# Tuning a helical minibinder against an alkylhydroperoxidase

The starting design is a 94-residue minibinder that lays its first and third helices against an alkylhydroperoxidase from Actinomycetes.

Target sequence: MQPRMPNPATILPQSYKGIGNLLAAVSSGGLPTAIVELTALRVSQLNGCATCINGHATTGAKAGLTTAQMLGVSAFRTSPFFDEAQKAALELAEALTLLAGSPEEPLDDALWKRVCAHYDETQRAALILNIATSNLFNRINIAVREDVESPFWLR

Starting binder: SEEEFRELMGQIEEASDKFLDLVELVKEGADEEEISRVYDDLEEEVRSIGRKLKAAGRAASDEQARELYEEVDDSYNDIANSVPAFRKMHMPGQ

Predicted complex (target, then binder):
């Protein structure tokens, strides 16, 4: 499948400069790498970004996520392979991605309270930004029809 | 020293030129293995500059030296943040 156009990063250099500052902010937030990758993978599944899903399978494995975790992230609520901090982050990722499904109150206070129980203020800032930038990457890659790399376990 | 900061700024400028060449290679659809090798070399070069800059900044004892450090550090952070961001924007698995 051919890309529709070159990635905006190759056309508009301020895009990667701005993204660079956002990613630096996220990385300074003290989030476990596993949380960063789990939430990015779930966001990518919800948005249907194939290239992003395959990419996070690679970076997720490098971050120490097991195959069972990566395959089961879409069913995390009933899985024994995720702890309560991971489940809270994954619910937040879903709530902040599926905005059209709950337009009046996308993020309920009960979920927010659980997030606060597991993540301090700095980590919560990074978590929100990580979810937001994951959505940004997904939209770019879907729009331009970015090529899908083969998963590392098929090569 | 002032000379050390000038040398570091020159190294940052060289890395920035290499990065712009890499952006063009990606836009032209160059081979993914070639692009990855160029990324790895460039990221290592940028990390090396960062280590030298950090050491020079700790040795900066007067206000003029600290002002030079901040100028070089701003330029360094621009490239140090841009390279990984560009990579993530078009190569999510990298």
């Amino acid at each position: 499948m051919q890309p529709r156009m070159p990635n905006p990063a190759t056309i508009l250099p301020q895009s990667y400069k701005g993204i660079g500052n956002l990613l630096a902010a996220v990385s300074s937030g003290g989030l476990p790498t596993a949380i960063v990758e789990l939430t990015a993978l779930r966001v990518s599944q919800l948005n249907g970004c194939a290239t992003c899903i395959n990419g996070h399978a690679t970076t997720g494995a490098k971050a120490g996520l097991t195959t069972a975790q990566m395959l089961g992230v879409s069913a995390f609520r009933t899985s024994p392979f995720f702890d309560e901090a991971q489940k809270a982050a994954l619910e937040l990722a879903e709530a902040l991605t599926l905005l059209a499904g709950s337009p009046e109150e996308p993020l309920d206070d009960a979920l927010w309270k659980r997030v606060c129980a597991h993540y301090d203020e700095t980590q919560r800032a990074a978590l929100i930004l990580n979810i937001a930038t994951s959505n940004l990457f997904n939209r770019i890659n879907i729009a331009v029809r970015e090529d899908v790399e083969s998963p590392f376990w098929l090569r | 020293s002032e000379e050390e900061f000038r040398e570091l700024m020159g190294q940052i400028e060289e890395a920035s030129d290499k990065f712009l060449d890499l952006v063009e290679l990606v836009k032209e659809g160059a081979d993914e293995e070639e692009i990855s090798r160029v990324y790895d070399d460039l990221e290592e070069e940028v990390r090396s500059i960062g280590r030298k800059l950090k050491a020079a900044g700790r040795a900066a004892s007067d206000e003029q030296a600290r002002e030079l450090y901040e100028e070089v550090d701003d330029s360094y952070n621009d490239i140090a943040n841009s390279v990984p961001a560009f990579r993530k924007m078009h190569m999510p698995g990298q």

On binder helix 1, Val23, Val26 and Lys27 gather around target Thr10. Binder Phe19 meets target Tyr16, as do Ser82, Ala85, Phe86 and Met89 from helix 3. Every structure and binding effect described here is computed, not measured.

Each variant is built on the best design so far, called the working design, and compared with it.

## Around target Thr10 and Tyr16

V23S puts a small hydroxyl side chain in place of the helix 1 valine that rests on target Thr10. Predicted binding parallels that of the starting design, so valine stays. Ser23 hydrogen-bonds to target Tyr16, but binder Phe86 loses touch with target Ala9 and Thr10. The gains and losses may simply cancel.

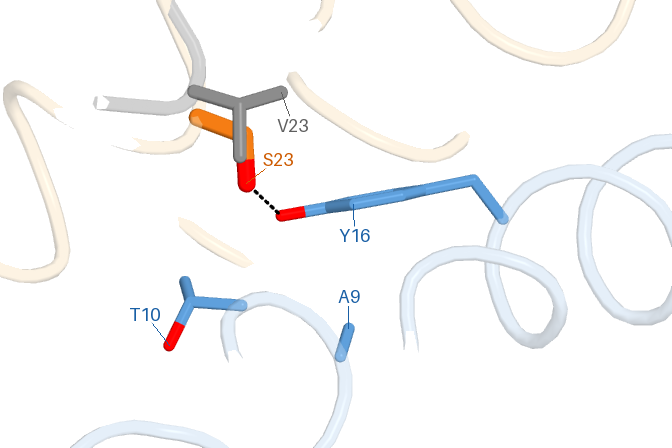
V23S, with the old side chain in gray, the new one in orange, and target Ala9, Thr10 and Tyr16 in blue. Only one of the repeated predictions is pictured each time, with dashes for its possible hydrogen bonds; the text follows the consensus of the predictions, so the two can differ.

F19W enlarges the helix 1 ring that lies against target Tyr16. The binder's modelled hold is weaker, and the mutation is dropped. Tryptophan still reaches Tyr16, while binder Met89 loses a backbone hydrogen bond with target Asn7. The larger ring may alter how the neighboring helix sits.

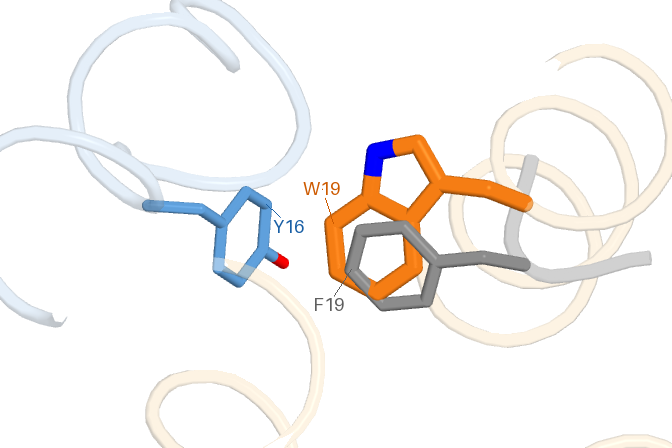
F19W beside target Tyr16.

E32N/F86Y removes a helix 2 charge that grazes target Glu149 and adds a hydroxyl to the helix 3 ring contacting target Ala9, Thr10 and Tyr16. The pair is expected to make binding far weaker and is set aside. The binder can no longer be placed reliably on the target, so there are no contacts to show which mutation is responsible.

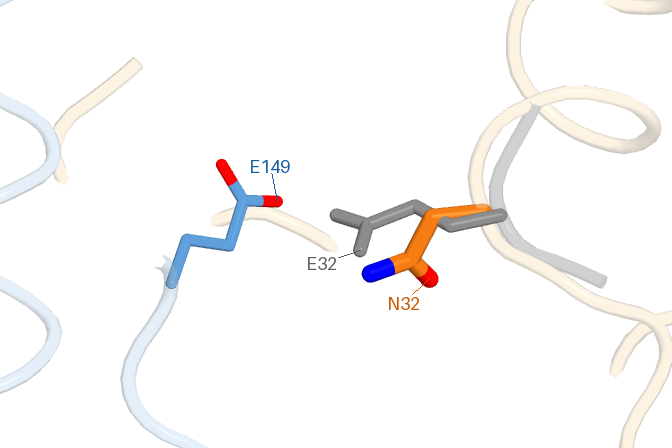
E32N near target Glu149, with the variant laid onto the earlier design's pose.

F19Y/G93N adds a hydroxyl to binder Phe19, beside target Tyr16, and gives a side chain to a tail glycine that skims target Gly55, Thr58 and Thr59. The computed interface is far worse, and the starting design remains. No dependable bound arrangement emerges. Burying a hydroxyl or losing glycine's flexibility could each be costly, but this variant cannot separate them.

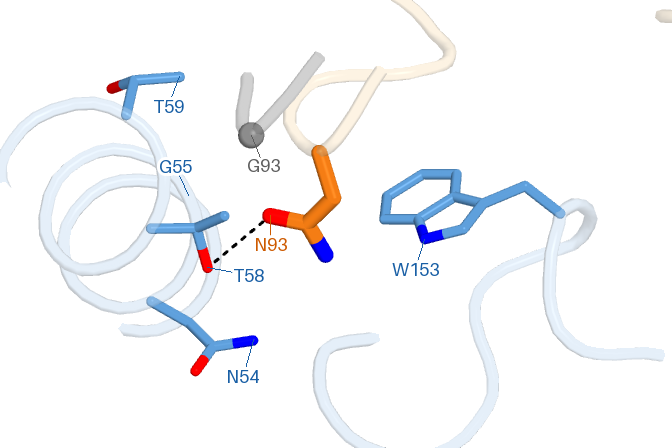
G93N with target Asn54, Gly55, Thr58, Thr59 and Trp153.

## Along binder helices 2 and 3

S36Y places a large aromatic residue on helix 2, where serine has no lasting contact with the target. This variant is predicted to outperform the starting design and becomes the working design. Tyr36 has no steady partner either, so direct contact does not explain the gain. Elsewhere, binder Leu20, Val23 and Asp78 pick up target Pro13, Tyr16 and Lys17, respectively, while some other contacts lapse, suggesting that the binder settles differently.

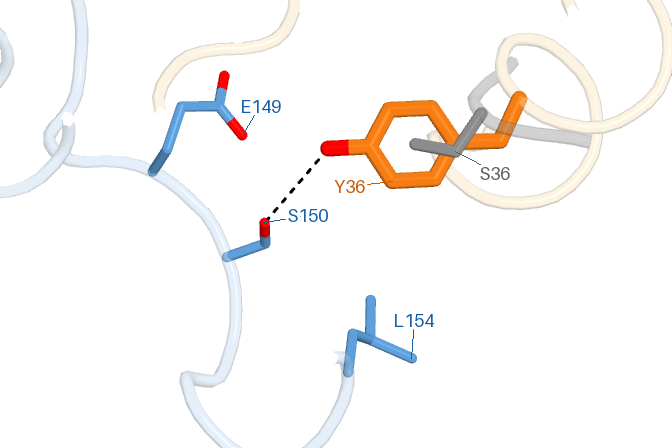
S36Y with target Glu149, Ser150 and Leu154.

A85V/K88Y changes two helix 3 residues: the alanine against target Tyr16 and Ile19, and the lysine against target Leu23 and Phe137. Predicted binding falls short of the working design, so neither is kept. Val85 retains alanine's partners and Tyr88 hydrogen-bonds to target His56, but binder Met89 loses target Ile19. Extra bulk at either site may disturb the helix's fit.

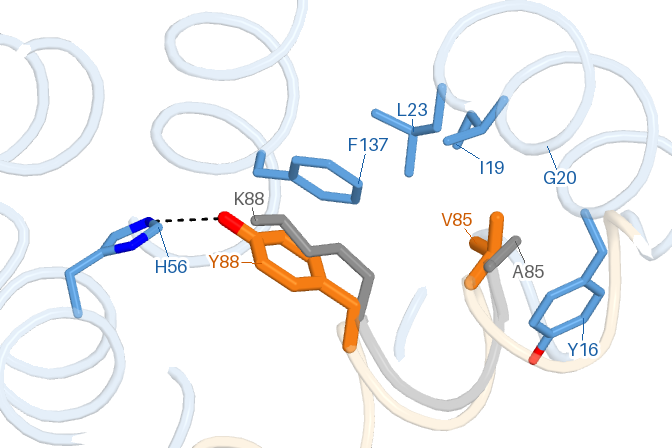
A85V/K88Y among target Tyr16, Ile19, Gly20, Leu23, His56 and Phe137.

E32D shortens the helix 2 glutamate, which in the working design hydrogen-bonds to target Ser150. The modelled hold is about the same, and glutamate stays. Aspartate gives up that bond and sits near the like charge of target Glu149. Neither seems to cost much, perhaps because this position is peripheral.

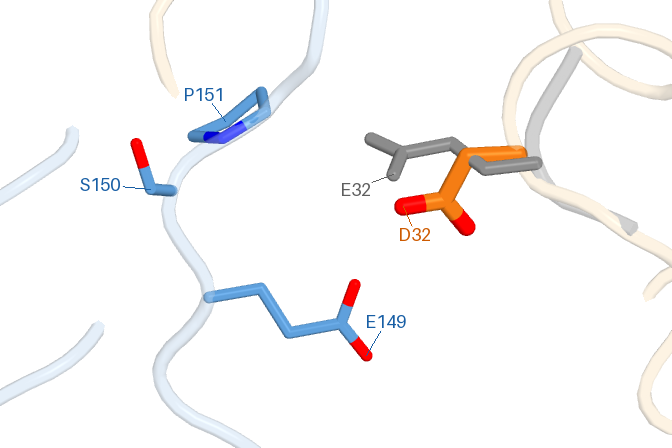
E32D near target Glu149, Ser150 and Pro151.

N81T/H90S replaces two polar residues on helix 3. Asn81 lies over target Gly20 and hydrogen-bonds to target Asn21, while His90 touches target Asn7 and both contacts and hydrogen-bonds to target Tyr16. Together the mutations are expected to weaken binding, and they are discarded. Thr81 touches Asn21 without the bond, whereas Ser90 keeps its bond to Tyr16 but loses histidine's packing there. Either loss could matter.

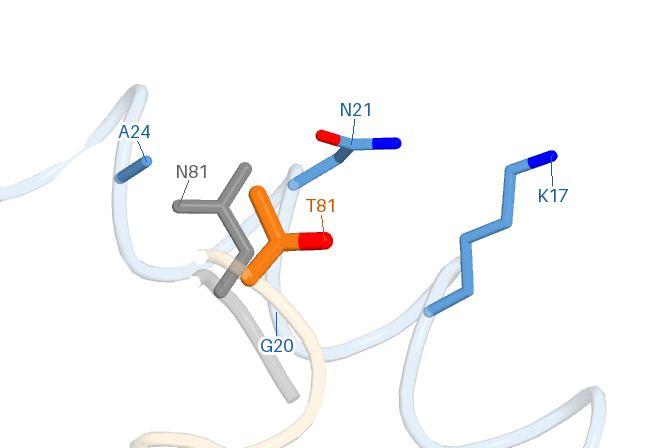
N81T with target Lys17, Gly20, Asn21 and Ala24.

## Beside target Asn7 and Thr10

V26K puts a long, positively charged side chain on helix 1, where valine touches target Thr10. The computed interface improves, and Lys26 joins Tyr36 in the working design. Lysine preserves the Thr10 contact and adds a salt bridge to target Glu146, while binder Tyr36 now reaches target Trp153. Both new interactions plausibly help.

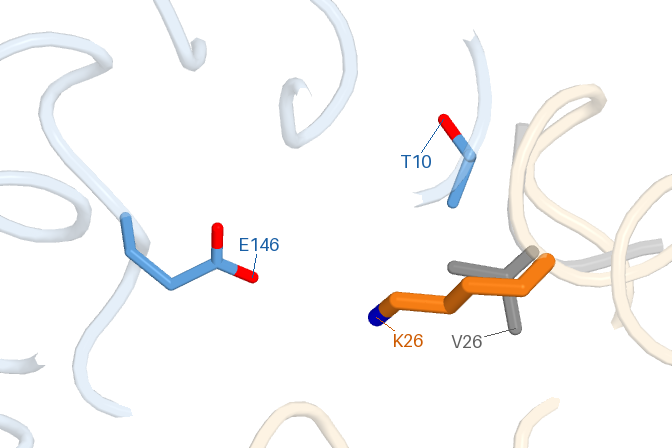
V26K with target Thr10 and Glu146.

H90K trades the binder histidine, nestled against target Asn7 and Tyr16, for a flexible charged chain. The variant is predicted to underperform the working design by a wide margin and is rejected. Its position on the target is uncertain, but a charged amine may be a poor substitute for a compact ring here.

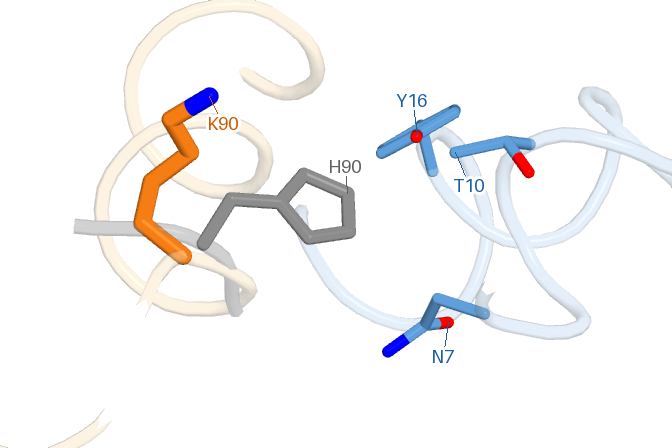
H90K laid onto the earlier design's pose, with target Asn7, Thr10 and Tyr16.

H90Q replaces the same histidine, the hydrogen-bond partner of target Tyr16, with a neutral amide. Predicted binding falls far below that of the working design, which keeps histidine. Glutamine still bonds to Tyr16, but the ring's packing is gone, the binder shifts, and its Lys26 parts from target Glu146. The hydrogen bond alone appears insufficient.

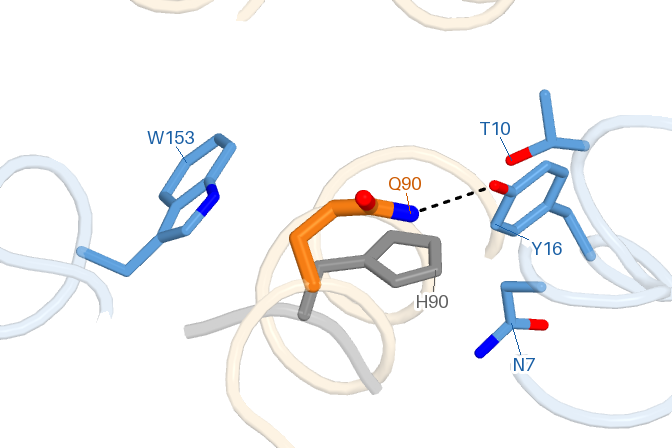
H90Q with target Asn7, Thr10, Tyr16 and Trp153.

## The end of helix 3 and the binder's tail

P84V/F86Y replaces a helix 3 proline that brushes target Leu23 and adds a hydroxyl to the ring resting on target Tyr16. The modelled hold is stronger, and both mutations are carried forward. Each position keeps its partner, while binder Pro92 gains packing and a backbone hydrogen bond with target Trp153. The salt bridge from binder Lys26 is lost.

Removing proline may relax the helix and reposition the tail, though neither mutation is tested alone. F86Y also appears in the discarded E32N/F86Y variant, so tyrosine is evidently acceptable here in at least one setting.

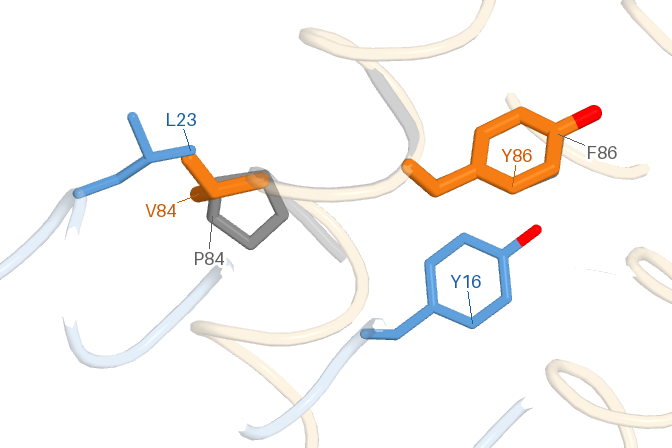
P84V/F86Y with target Tyr16 and Leu23.

A85L enlarges the helix 3 alanine that sits against target Tyr16 and Ile19. It is expected to make binding far weaker, so alanine stays. Leucine additionally reaches target Gly20 and Phe137, but binder Met89 loses target Tyr16 and Ile19, and binder Asp78 loses its salt bridge to target Lys17. As may also happen with valine, a larger side chain seems to displace its neighbors.

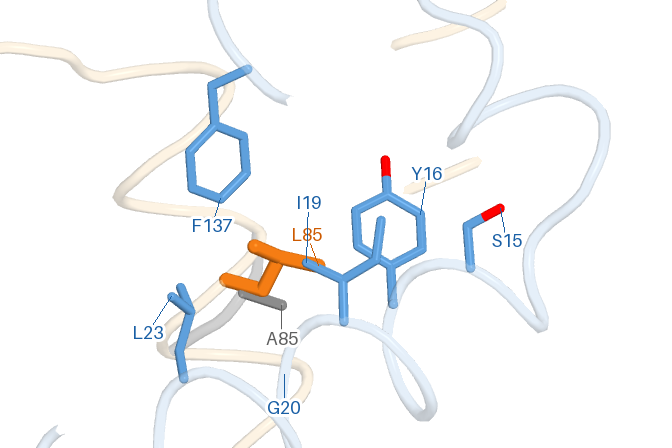
A85L among target Ser15, Tyr16, Ile19, Gly20, Leu23 and Phe137.

M91S/G93S puts two serines in the tail, where Met91 lies against target Trp153 and Gly93 makes a backbone hydrogen bond with target Lys62. The computed interface is worse, and the pair is dropped. Ser91 still touches Trp153 and Ser93 meets target Thr59, but the Lys62 bond disappears, as does the one between binder Pro92 and Trp153. The tail may need methionine's bulk, glycine's freedom, or both.

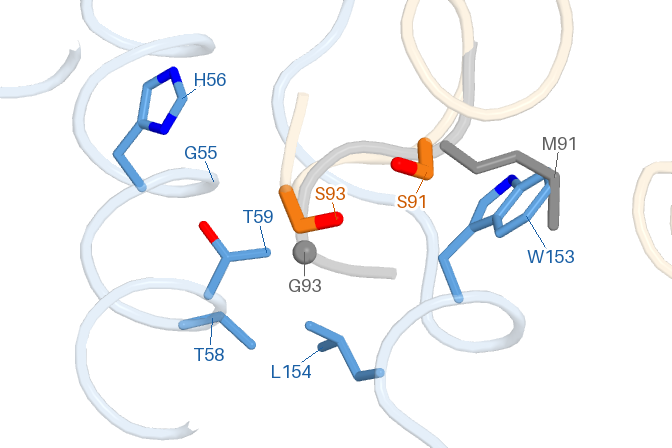
M91S/G93S with target Gly55, His56, Thr58, Thr59, Trp153 and Leu154.

H90F substitutes a nonpolar ring for the binder histidine that touches target Asn7 and hydrogen-bonds to target Tyr16. It is predicted to trail the working design badly and is not kept. Phenylalanine contacts target Asn7, Thr10 and Tyr16 but cannot make the bond, and binder Asp78 again loses its salt bridge. Taken with the other replacements, this suggests that the site needs a ring and a polar group together.

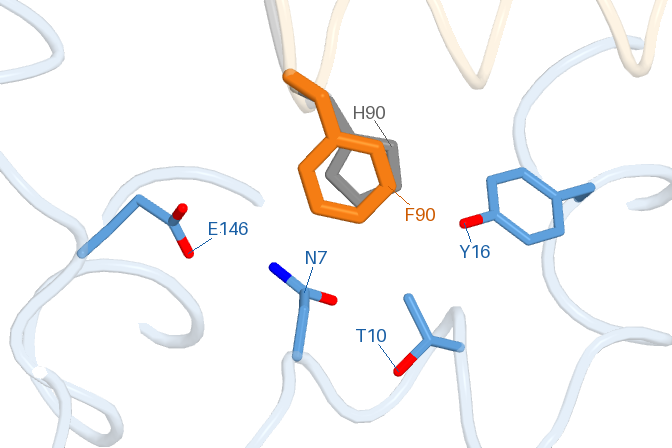
H90F with target Asn7, Thr10, Tyr16 and Glu146.

## The whole interface

The best design carries V26K/S36Y/P84V/F86Y. Its predicted binding is far better than that of the starting design, and its interface is modelled with confidence.

Final binder: SEEEFRELMGQIEEASDKFLDLVELKKEGADEEEIYRVYDDLEEEVRSIGRKLKAAGRAASDEQARELYEEVDDSYNDIANSVVAYRKMHMPGQ

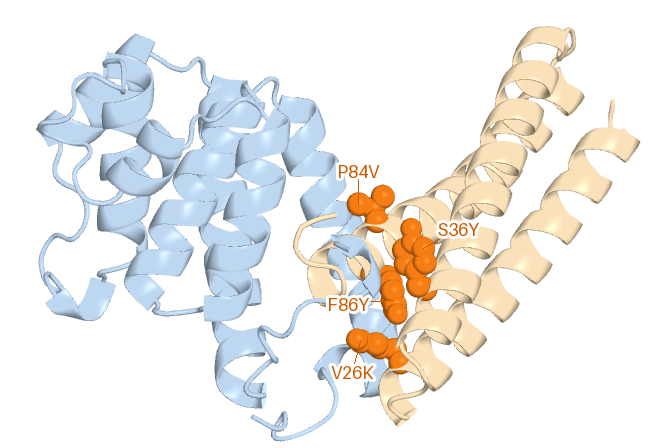
The final complex, with the target in pale blue, the binder in pale orange, and side chains that differ from the start as orange spheres.

The predictions favor a binder that surrounds target Tyr16, using aromatic rings at positions 19 and 86, a small alanine at 85, methionine at 89, and histidine at 90 for both packing and hydrogen bonding. Nearby, binder Asp78 and Asn81 supply polar partners for target Lys17 and Asn21. Lysine is favored over valine at binder position 26, beside target Thr10, although its salt bridge does not persist. Val84 is favored as a pair with Tyr86.

A second patch forms around target Phe152 and Trp153, where the predictions favor tyrosine at binder position 36 and a tail that retains Met91, Pro92 and Gly93. They argue against tryptophan at binder position 19, extra bulk at 85, and replacements for His90 that offer only part of its chemistry.